Mutating an antibody Fv against the SecDF P1 head subdomain

The target is a SecDF P1 head subdomain domain-containing protein from Mycobacteriaceae: MVHRFSARGAAAWLGSAGLLAAALCGCQQAHKPAPPTSSTTAPPGTTAPPPPPPPVVKIAPLPVRPVTKSQPTTPAVKCPATDPNAPVKPTDALTTCDIGRTTVYTLGPETTQLGLLRVDPPKALTADYYELTLVLDPPSAAAWAAFTGAHLQDHVAFLRDNMVLEAPIIEQPATSGRIVLTTQTAQSAAQLAQLVGRPG

The starting Fv, numbered sequentially along each chain, is: VH: EVQLLESGGGLVQPGGSLRLSCAASGFKFSNYDMSWVRQAPGKGLEWVSAIGEFSDETYYADSVKGRFTISRDNSKNTLYLQMNSLRDEDTAVYYCAKFSQHGHSLFFSDWGQGTLVTVSS VL: DIQMTQSPSSLSASVGDRVTITCQASQDISIFLNWYQQRPGKAPKLLIFEASKLQTGVPSRFSGSGSGTDFTFTISSLQPEDIATYYCQQSYELPFTFGQGTKLEIK

A model of the two together, with the target as the first chain:
Amino acid sequence: MVHRFSARGAAAWLGSAGLLAAALCGCQQAHKPAPPTSSTTAPPGTTAPPPPPPPVVKIAPLPVRPVTKSQPTTPAVKCPATDPNAPVKPTDALTTCDIGRTTVYTLGPETTQLGLLRVDPPKALTADYYELTLVLDPPSAAAWAAFTGAHLQDHVAFLRDNMVLEAPIIEQPATSGRIVLTTQTAQSAAQLAQLVGRPG
Amino acid sequence: EVQLLESGGGLVQPGGSLRLSCAASGFKFSNYDMSWVRQAPGKGLEWVSAIGEFSDETYYADSVKGRFTISRDNSKNTLYLQMNSLRDEDTAVYYCAKFSQHGHSLFFSDWGQGTLVTVSS
Amino acid sequence: DIQMTQSPSSLSASVGDRVTITCQASQDISIFLNWYQQRPGKAPKLLIFEASKLQTGVPSRFSGSGSGTDFTFTISSLQPEDIATYYCQQSYELPFTFGQGTKLEIK
């Protein structure tokens, strides 16, 4: 079992959730995507109407919850079962695991949900360390900057399907409009990108 | 503004015991993992022990395992190291250190000034 | 345990010189390497984490690079206040281990 003081366990989703990416990319100004201009920039063909634009797929918002406790999974400390007949509300506390099922988290109610413009393709920093960049929409970027500035040194978690994606401590205000997740294989990076980018 | 202040060092005979304390301020102590790192006179740095933010995980260097116990009291913002069965090779300045992380990287972001433990017969 | 070997063990340089210190790990540690400065009689201070990332408040003349087993620490223009011993440290796995240190003096 990978313990929280080992970066080695982060190499596979099987062994890592306790050592987390700084979710906060505070050192680079995010390149704002141009707002989608509803420009119908069809070639000038004067005889036929332009084709309709392709549908825009909206990414599901990213919930954020405070971490009140964490502990490694063991044979005696297991990930909680999900009850589909009693779904956990945003206003409820939540006890759940990370995706890798290596850590059990006790989480408070949702503090916010973050809207995403896109999830960039995974980027290899080295052969065994990958970044996944989540680009926040402008209202969420502003809200997240304000929240992180007011909650320095708070322990928070990002979730999908009530599973913890990462649970960083806020070390500085997040003003870039981006959240960076990390993992240690190309396969786990692709799986995380697919999960985070799920349509809402 | 992170401050870590060690105390409890001193002169002790081999086989003796000491309890080190580290008073923390300027950060939310209960949200951070903590560590002890030591430095023998004229020598390099040696990691001694680490403790998780919730006190549910403790780790020790082999040289101190079974003799030293790391603990914390989050209500007092204080880290402790109970050192038993002390040996001459335990003579060192003991530093309290705060972890921070970025991604999967852990590092000692802040250090105290250290407290000297001398084990001498 | 992962052994960290620094080179050189000591060096003297003049103000304004470019100084380079190397650190070699006994196994692949990816990018999980940190650099610390310890001025005489003082506690260590973090300069660089994650091989190349500069800690807040650290002057830009300090830099780090490398991955795997071979890492480099550079001072682009040595200043008088940079007299210190420099340590690399791996954070890839327990026990965390430090290089033996590099003592830097001004000529």
């Amino acid at each position: 079992m990978v313990h929280r003081f080992s970066a080695r366990g982060a190499a596979a989703w099987l062994g890592s959730a306790g050592l987390l990416a700084a979710a906060l990319c505070g050192c680079q100004q995010a390149h704002k995507p141009a707002p989608p201009t509803s420009s119908t920039t069809a070639p000038p063909g004067t005889t036929a109407p332009p084709p309709p634009p392709p549908p825009v797929v909206k990414i599901a918002p990213l919930p954020v919850r405070p971490v009140t406790k964490s502990q490694p999974t063991t044979p005696a400390v297991k990930c909680p079962a999900t009850d589909p007949n009693a779904p956990v509300k945003p206003t409820d506390a939540l006890t759940t695991c990370d995706i890798g099922r290596t850590t059990v988290y006790t989480l408070g109610p949702e503090t916010t949900q973050l809207g995403l413009l896109r999830v960039d393709p995974p980027k290899a920093l080295t052969a065994d360390y990958y970044e996944l960049t989540l680009v926040l929409d402008p209202p969420s970027a502003a809200a997240w900057a304000a929240f992180t500035g007011a909650h320095l040194q708070d322990h928070v978690a990002f979730l999908r399907d009530n599973m913890v994606l990462e649970a960083p401590i806020i070390e500085q205000p997040a003003t870039s409009g981006r959240i960076v997740l990390t993992t240690q294989t190309a396969q786990s990076a692709a799986q995380l990108a697919q999960l985070v980018g799920r349509p809402g | 503004e992170v401050q870590l202040l060690e105390s409890g060092g001193g002169l002790v005979q081999p086989g003796g015991s000491l309890r080190l304390s580290c008073a923390a301020s300027g950060f939310k102590f209960s949200n951070y993992d903590m560590s002890w790192v030591r430095q023998a006179p004229g020598k390099g740095l040696e990691w001694v022990s680490a403790i998780g933010e919730f006190s549910d995980e403790t780790y020790y260097a082999d040289s101190v395992k079974g003799r030293f116990t790391i603990s914390r009291d989050n209500s007092k913002n204080t880290l402790y190291l109970q050192m038993n069965s002390l040996r001459d090779e335990d003579t060192a300045v003991y530093y309290c250190a705060k972890f921070s992380q970025h991604g999967h990287s852990l590092f000692f972001s802040d250090w105290g000034q250290g407290t000297l433990v001398t084990v001498s017969s | 345990d992962i052994q960290m070997t620094q080179s050189p063990s000591s060096l003297s340089a003049s103000v304004g010189d470019r100084v380079t210190i190397t650190c070699q790990a006994s196994q692949d540690i990816s990018i999980f390497l940190n650099w610390y400065q310890q001025r005489p009689g003082k506690a260590p201070k973090l300069l660089i984490f994650e091989a190349s990332k500069l800690q807040t408040g650290v002057p830009s003349r300090f830099s780090g690079s490398g991955s795997g087993t071979d890492f480099t620490f550079t001072i682009s223009s040595l200043q008088p206040e940079d007299i210190a011993t420099y340590y690399c440290q791996q954070s890839y796995e327990l026990p965390f281990t430090f290089g033996q240190g590099t003592k830097l003096e001004i000529k």

All structures and outcomes here are computed predictions, untested by experiment.

Round 1 pairs VH F27A with VL F32W. VH F27 only grazes target Q153, while VL F32 rests against target A7 and Y129. The pair is predicted to destabilize the complex severely, so the starting design remains the baseline. The variant has no reliable placement on the target, and either the lost ring or the enlarged one could be responsible.

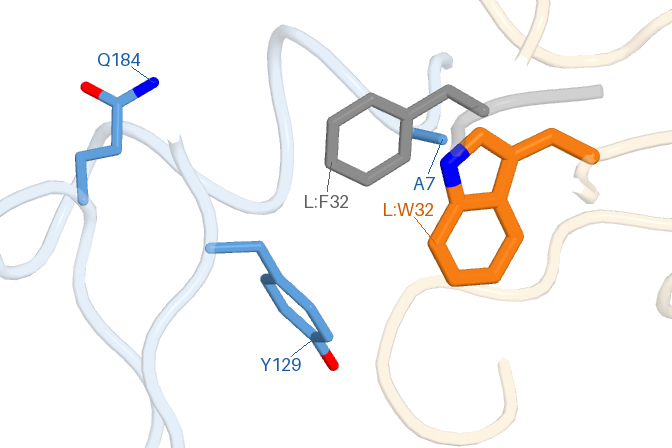
VL F32W near target A7, Y129 and Q184, with the old side chain gray, the new one orange and target residues blue. Throughout, dashed lines are the polar contacts of just the one model drawn; the description keeps to bonds found in a majority of the models.

Round 2 tries VH K28L and VL Y92G. VH K28 forms a salt bridge with target D154 and a backbone hydrogen bond to Q153; VL Y92 pairs its backbone with target A7 and R8. The variant comes out far behind in the prediction, with no dependable pose. Leucine cannot make the salt bridge, and glycine may loosen CDR-L3.

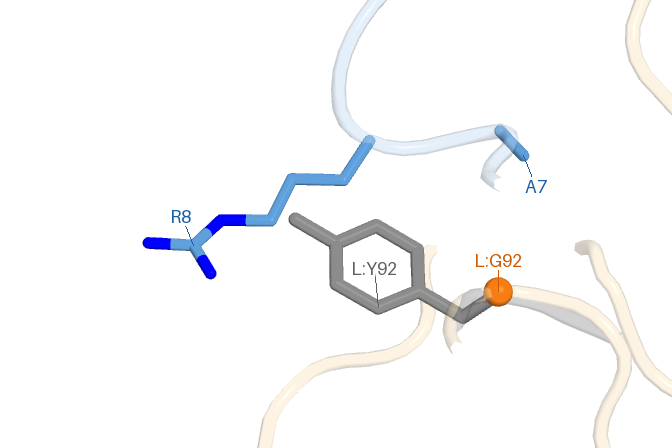
VL Y92G, laid onto the earlier pose, with target A7 and R8.

Round 3 combines VH E53M, E57Q and Q101R. E53 hydrogen-bonds to target H155, E57 forms a salt bridge with target R4, and Q101 brushes target L20. Together they are predicted to impair binding greatly, leaving the pose uncertain. Trading away two acids and adding a base may suit the region around R4 poorly.

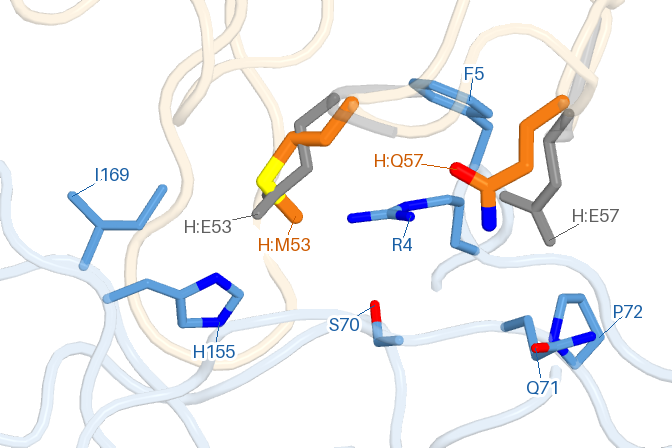
VH E57Q and E53M, laid onto the earlier pose, near target R4, P72 and H155.

Round 4 makes VH H102S, VH L106V and VL S30V. H102 lightly touches target L20 and Y129, L106 leans on target F5, and S30 hydrogen-bonds to target D128. Predicted binding is about unchanged, and the baseline stays. VH S102 makes no lasting contact, VH V106 still reaches F5, and VL V30 lies against D128 without the hydrogen bond, suggesting some tolerance at these positions.

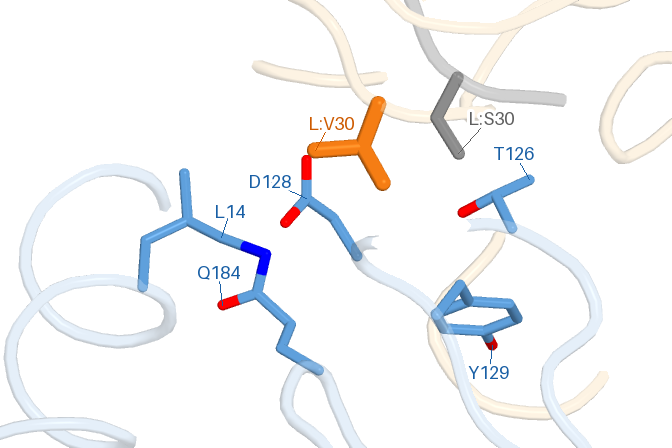
VL S30V near target T126, D128 and Y129.

Round 5 tests VL F32P and E50I. F32 contacts target A7 and Y129, and E50 just reaches Y129. The prediction puts this variant roughly level with the baseline, which is retained. VL P32 keeps only A7 while I50 takes up Y129, perhaps compensating for the missing ring. Elsewhere, VH E57 gains contact with target F5, but VH H104 loses hydrogen bonds to target Y129 and T182.

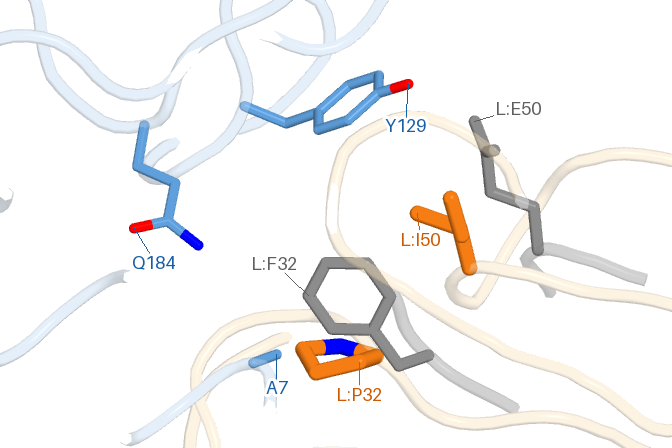
VL F32P and E50I with target A7, Y129 and Q184.

Round 6 introduces VH F27N and F54P. F27 has its faint contact with target Q153, and F54 lies along target T68, K69 and S70. A large loss of stability is predicted for the complex, and no clear pose emerges. Proline offers that strand much less surface and may distort CDR-H2, though the other mutation could matter as much.

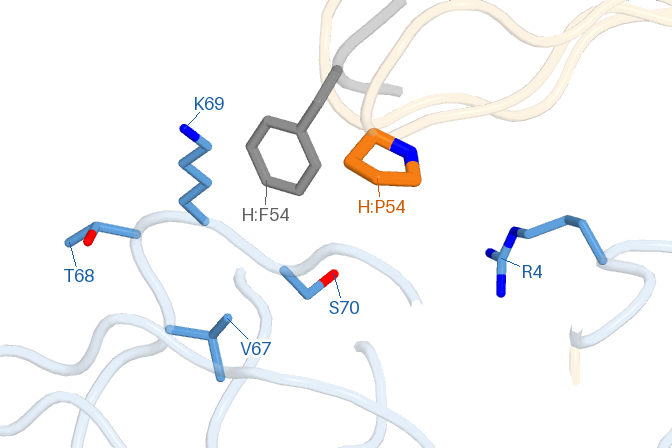
VH F54P beside target V67, T68, K69 and S70.

Round 7 joins VH F27R, again at the edge of target Q153, to VH Y59V, where tyrosine covers target H3 and F5. This variant falls far behind in the prediction and cannot be placed with confidence. Valine probably lacks the reach to replace the tyrosine ring.

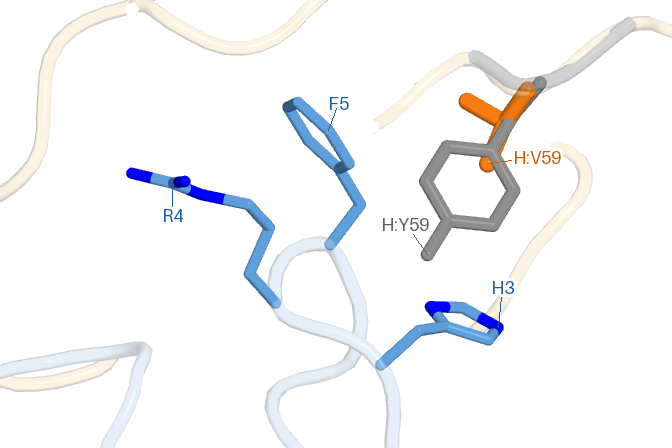
VH Y59V, laid onto the earlier pose, with target H3, R4 and F5.

Round 8 brings VH N31L, VH Y32F and VL F96L. N31 hydrogen-bonds to the backbone of target Q153. Y32 sits against target Q153, I169 and E171, hydrogen-bonding to the last, and F96 contacts target F5. Binding is predicted to suffer badly, with the pose unresolved. Both VH mutations remove hydrogen-bonding groups, a plausible cost that cannot be separated from losing the VL ring.

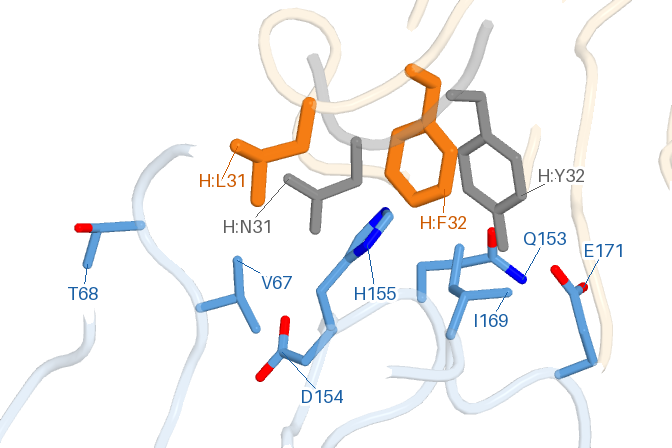
VH N31L and Y32F near target Q153, I169 and E171.

Round 9 applies VH F27V and N31F, both at residues that meet target Q153. The complex is predicted to be strongly destabilized, again without a trustworthy pose. Phenylalanine cannot supply the hydrogen bond of N31. Every F27 replacement has also fared badly despite its slight target contact, so its ring may support CDR-H1, although it has never been mutated alone.

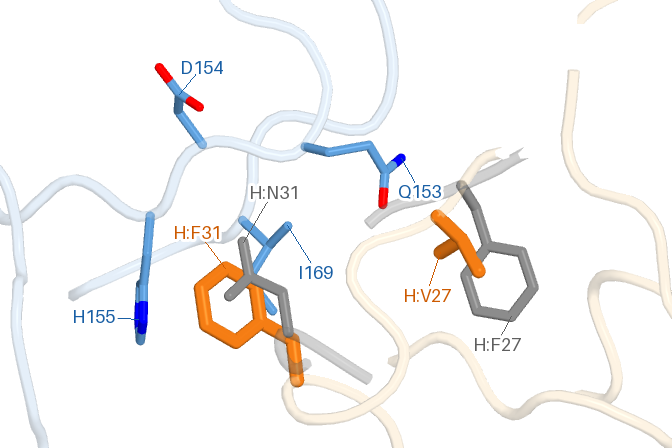
VH N31F and F27V near target Q153, D154 and H155.

Round 10 changes CDR-L3 with VL Y92R and L94V. Y92 meets target A7 and R8, and L94 rests on target H3 and F5. The pair is predicted to improve binding and becomes the baseline. In a shifted pose, VL R92 forms a salt bridge with target D128, V94 pairs its backbone with F5, and VH D33 and A50 pick up target V2. These gains may outweigh the VL contacts lost with target T126 and A7. Arginine is a natural partner for D128, but the two mutations share the credit.

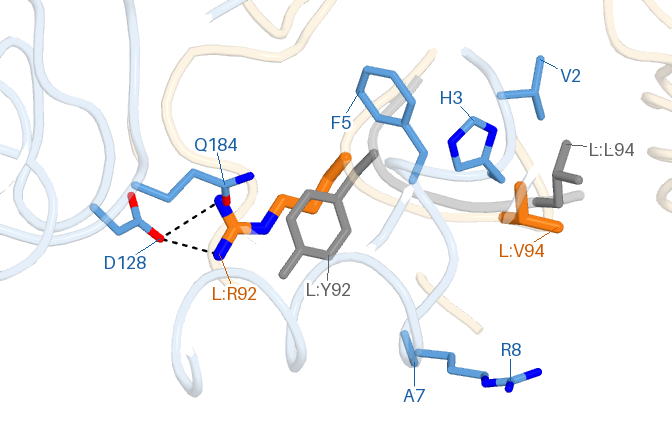
VL Y92R and L94V with target F5, A7, R8 and D128.

Round 11 tries VH D33G, A50L and E57Q. In the new baseline, D33 hydrogen-bonds to the backbone of target M1 and V2, A50 touches V2, and E57 hydrogen-bonds to target H3 and contacts P72. The trio comes out far behind in the prediction, with no settled pose. Leucine may crowd the target, or glycine may make the loop too flexible. E57Q has now appeared in two heavy losses, each time with other mutations.

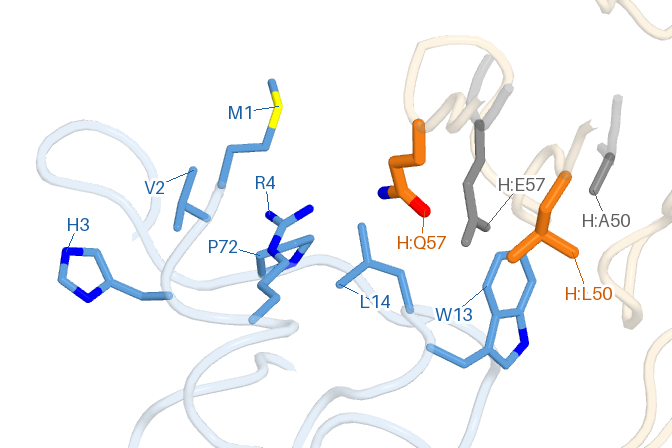
VH E57Q and A50L near target V2, H3, R4 and P72.

Round 12 combines VH G52P, VH L106K and VL I31L. G52 has no consistent target contact, L106 touches target V2 and F5, and I31 touches target Y129. These mutations are predicted to stabilize the complex, and all three enter the baseline. The pose moves again: VH P52 meets target R4 and F5, VL L31 meets target L125 and T126, and VH D33 lets go of target V2. VH K106 keeps F5 but sits near the like-charged R4, so the added nonpolar contacts are the likelier source of the gain.

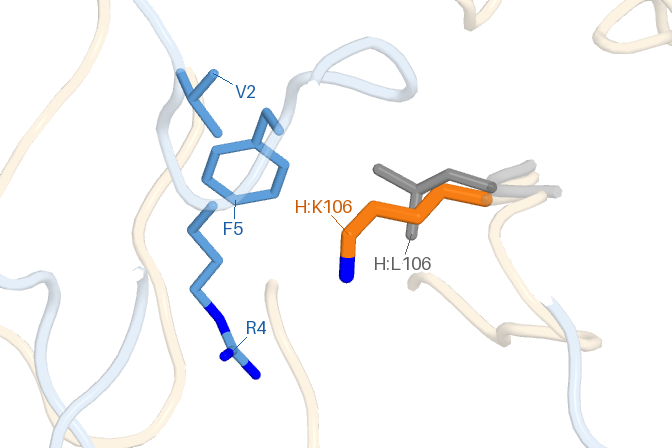
VH L106K with target V2, R4 and F5.

Round 13 reverses two charges with VH E53R and VL R92E. E53 now forms a salt bridge with target R4 as well as its hydrogen bond to H155. R92 bridges to target D128 while lying close to R8. The predicted damage to binding is large, and the pose becomes uncertain. Each new side chain would face its own charge where a salt bridge used to be, a likely source of repulsion.

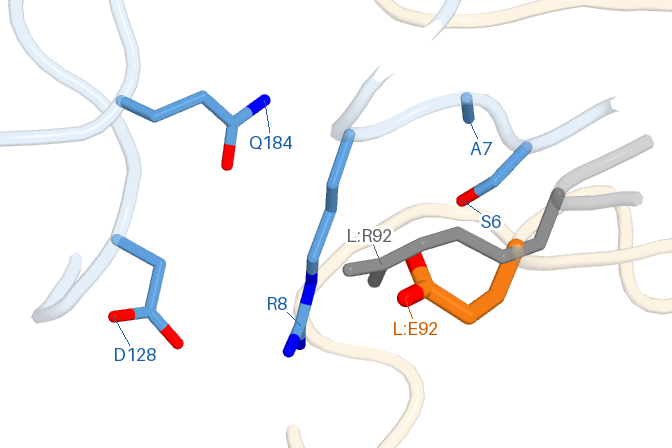
VL R92E near target A7, R8 and D128.

Round 14 tests VH D33A and S55T. D33 now has a salt bridge with target R4 and touches F5, while S55 skims target S70 and P72. The variant comes out ahead in the prediction and is carried forward. With another shift in pose, VH A33 and P52 settle against target W13, T55 meets target Q71, and VH N31 gains target H155. A small nonpolar side chain may accommodate the tryptophan better than an acid does. The earlier glycine lacked alanine's methyl group and came with different partners.

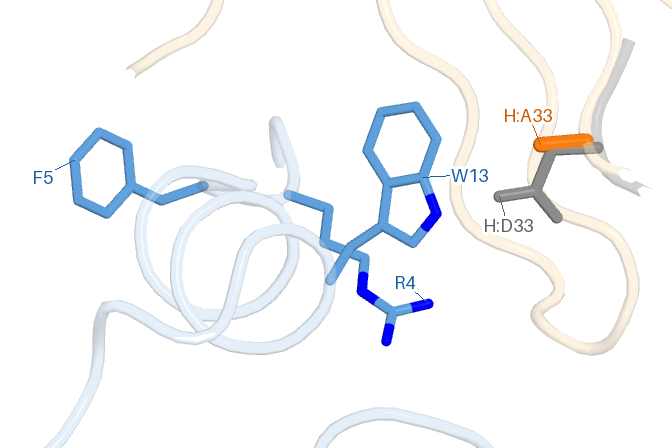
VH D33A with target R4, F5 and W13.

Round 15 makes VH Y32W and VL F32T. Y32 contacts target Q153 and I169 and hydrogen-bonds to E171, while F32 lies against target Y129 and Q184. The pair is predicted to impair binding sharply and is dropped. As the pose shifts, VH W32 keeps its neighbors but hydrogen-bonds to Q153 instead of E171, and VL T32 loses steady contact. VL E50 gains Y129, but VH N31, Y59 and Q101 each lose an interaction. Since VL F32P was tolerated alongside E50I, the missing ring may not explain the loss by itself.

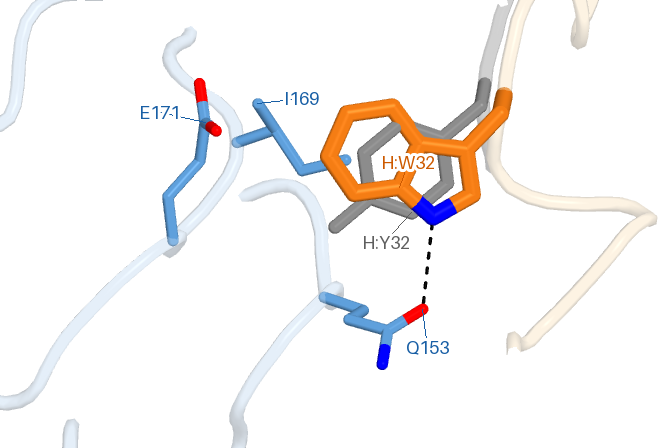
VH Y32W with target Q153, I169 and E171.

The best design is the round 14 baseline, carrying VH D33A, G52P, S55T and L106K and VL I31L, Y92R and L94V. It comes out far ahead of the start in the prediction, with a confidently modelled interface: VH: EVQLLESGGGLVQPGGSLRLSCAASGFKFSNYAMSWVRQAPGKGLEWVSAIPEFTDETYYADSVKGRFTISRDNSKNTLYLQMNSLRDEDTAVYYCAKFSQHGHSKFFSDWGQGTLVTVSS VL: DIQMTQSPSSLSASVGDRVTITCQASQDISLFLNWYQQRPGKAPKLLIFEASKLQTGVPSRFSGSGSGTDFTFTISSLQPEDIATYYCQQSREVPFTFGQGTKLEIK

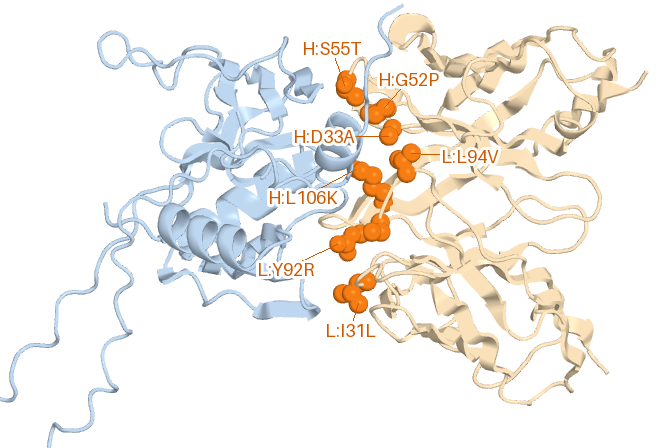
The final complex, target pale blue and Fv pale orange, with side chains that differ from the start as orange spheres.

The predictions favor a largely nonpolar pocket for target W13 and L14, combining small side chains at VH A33, A50 and P52 with rings at VH Y59, VH F99 and VL F96, and lined also by VH K106. This part is the least certain, since the target's N-terminal segment changes contacts repeatedly and F5 initially holds the place of W13. Nearby, VH F54 gives target V67 to S70 a broad aromatic surface, while VL L31 covers target L125 and T126 and VL F32 covers Y129.

Around these contacts, the predictions favor matched polar groups: bases at VH K28 for target D154 and VL R92 for target D128, acids at VH E57 for target R4 and VH E53 for target H155, and hydrogen bonds from VH N31 to target Q153, VH Y32 to target E171, and VH H104 to target Y129 and T182. They disfavor reversing those charges, stripping polar groups from CDR-H1, or replacing VH F27, F54 or Y59, though each warning rests on mutations tested in combination.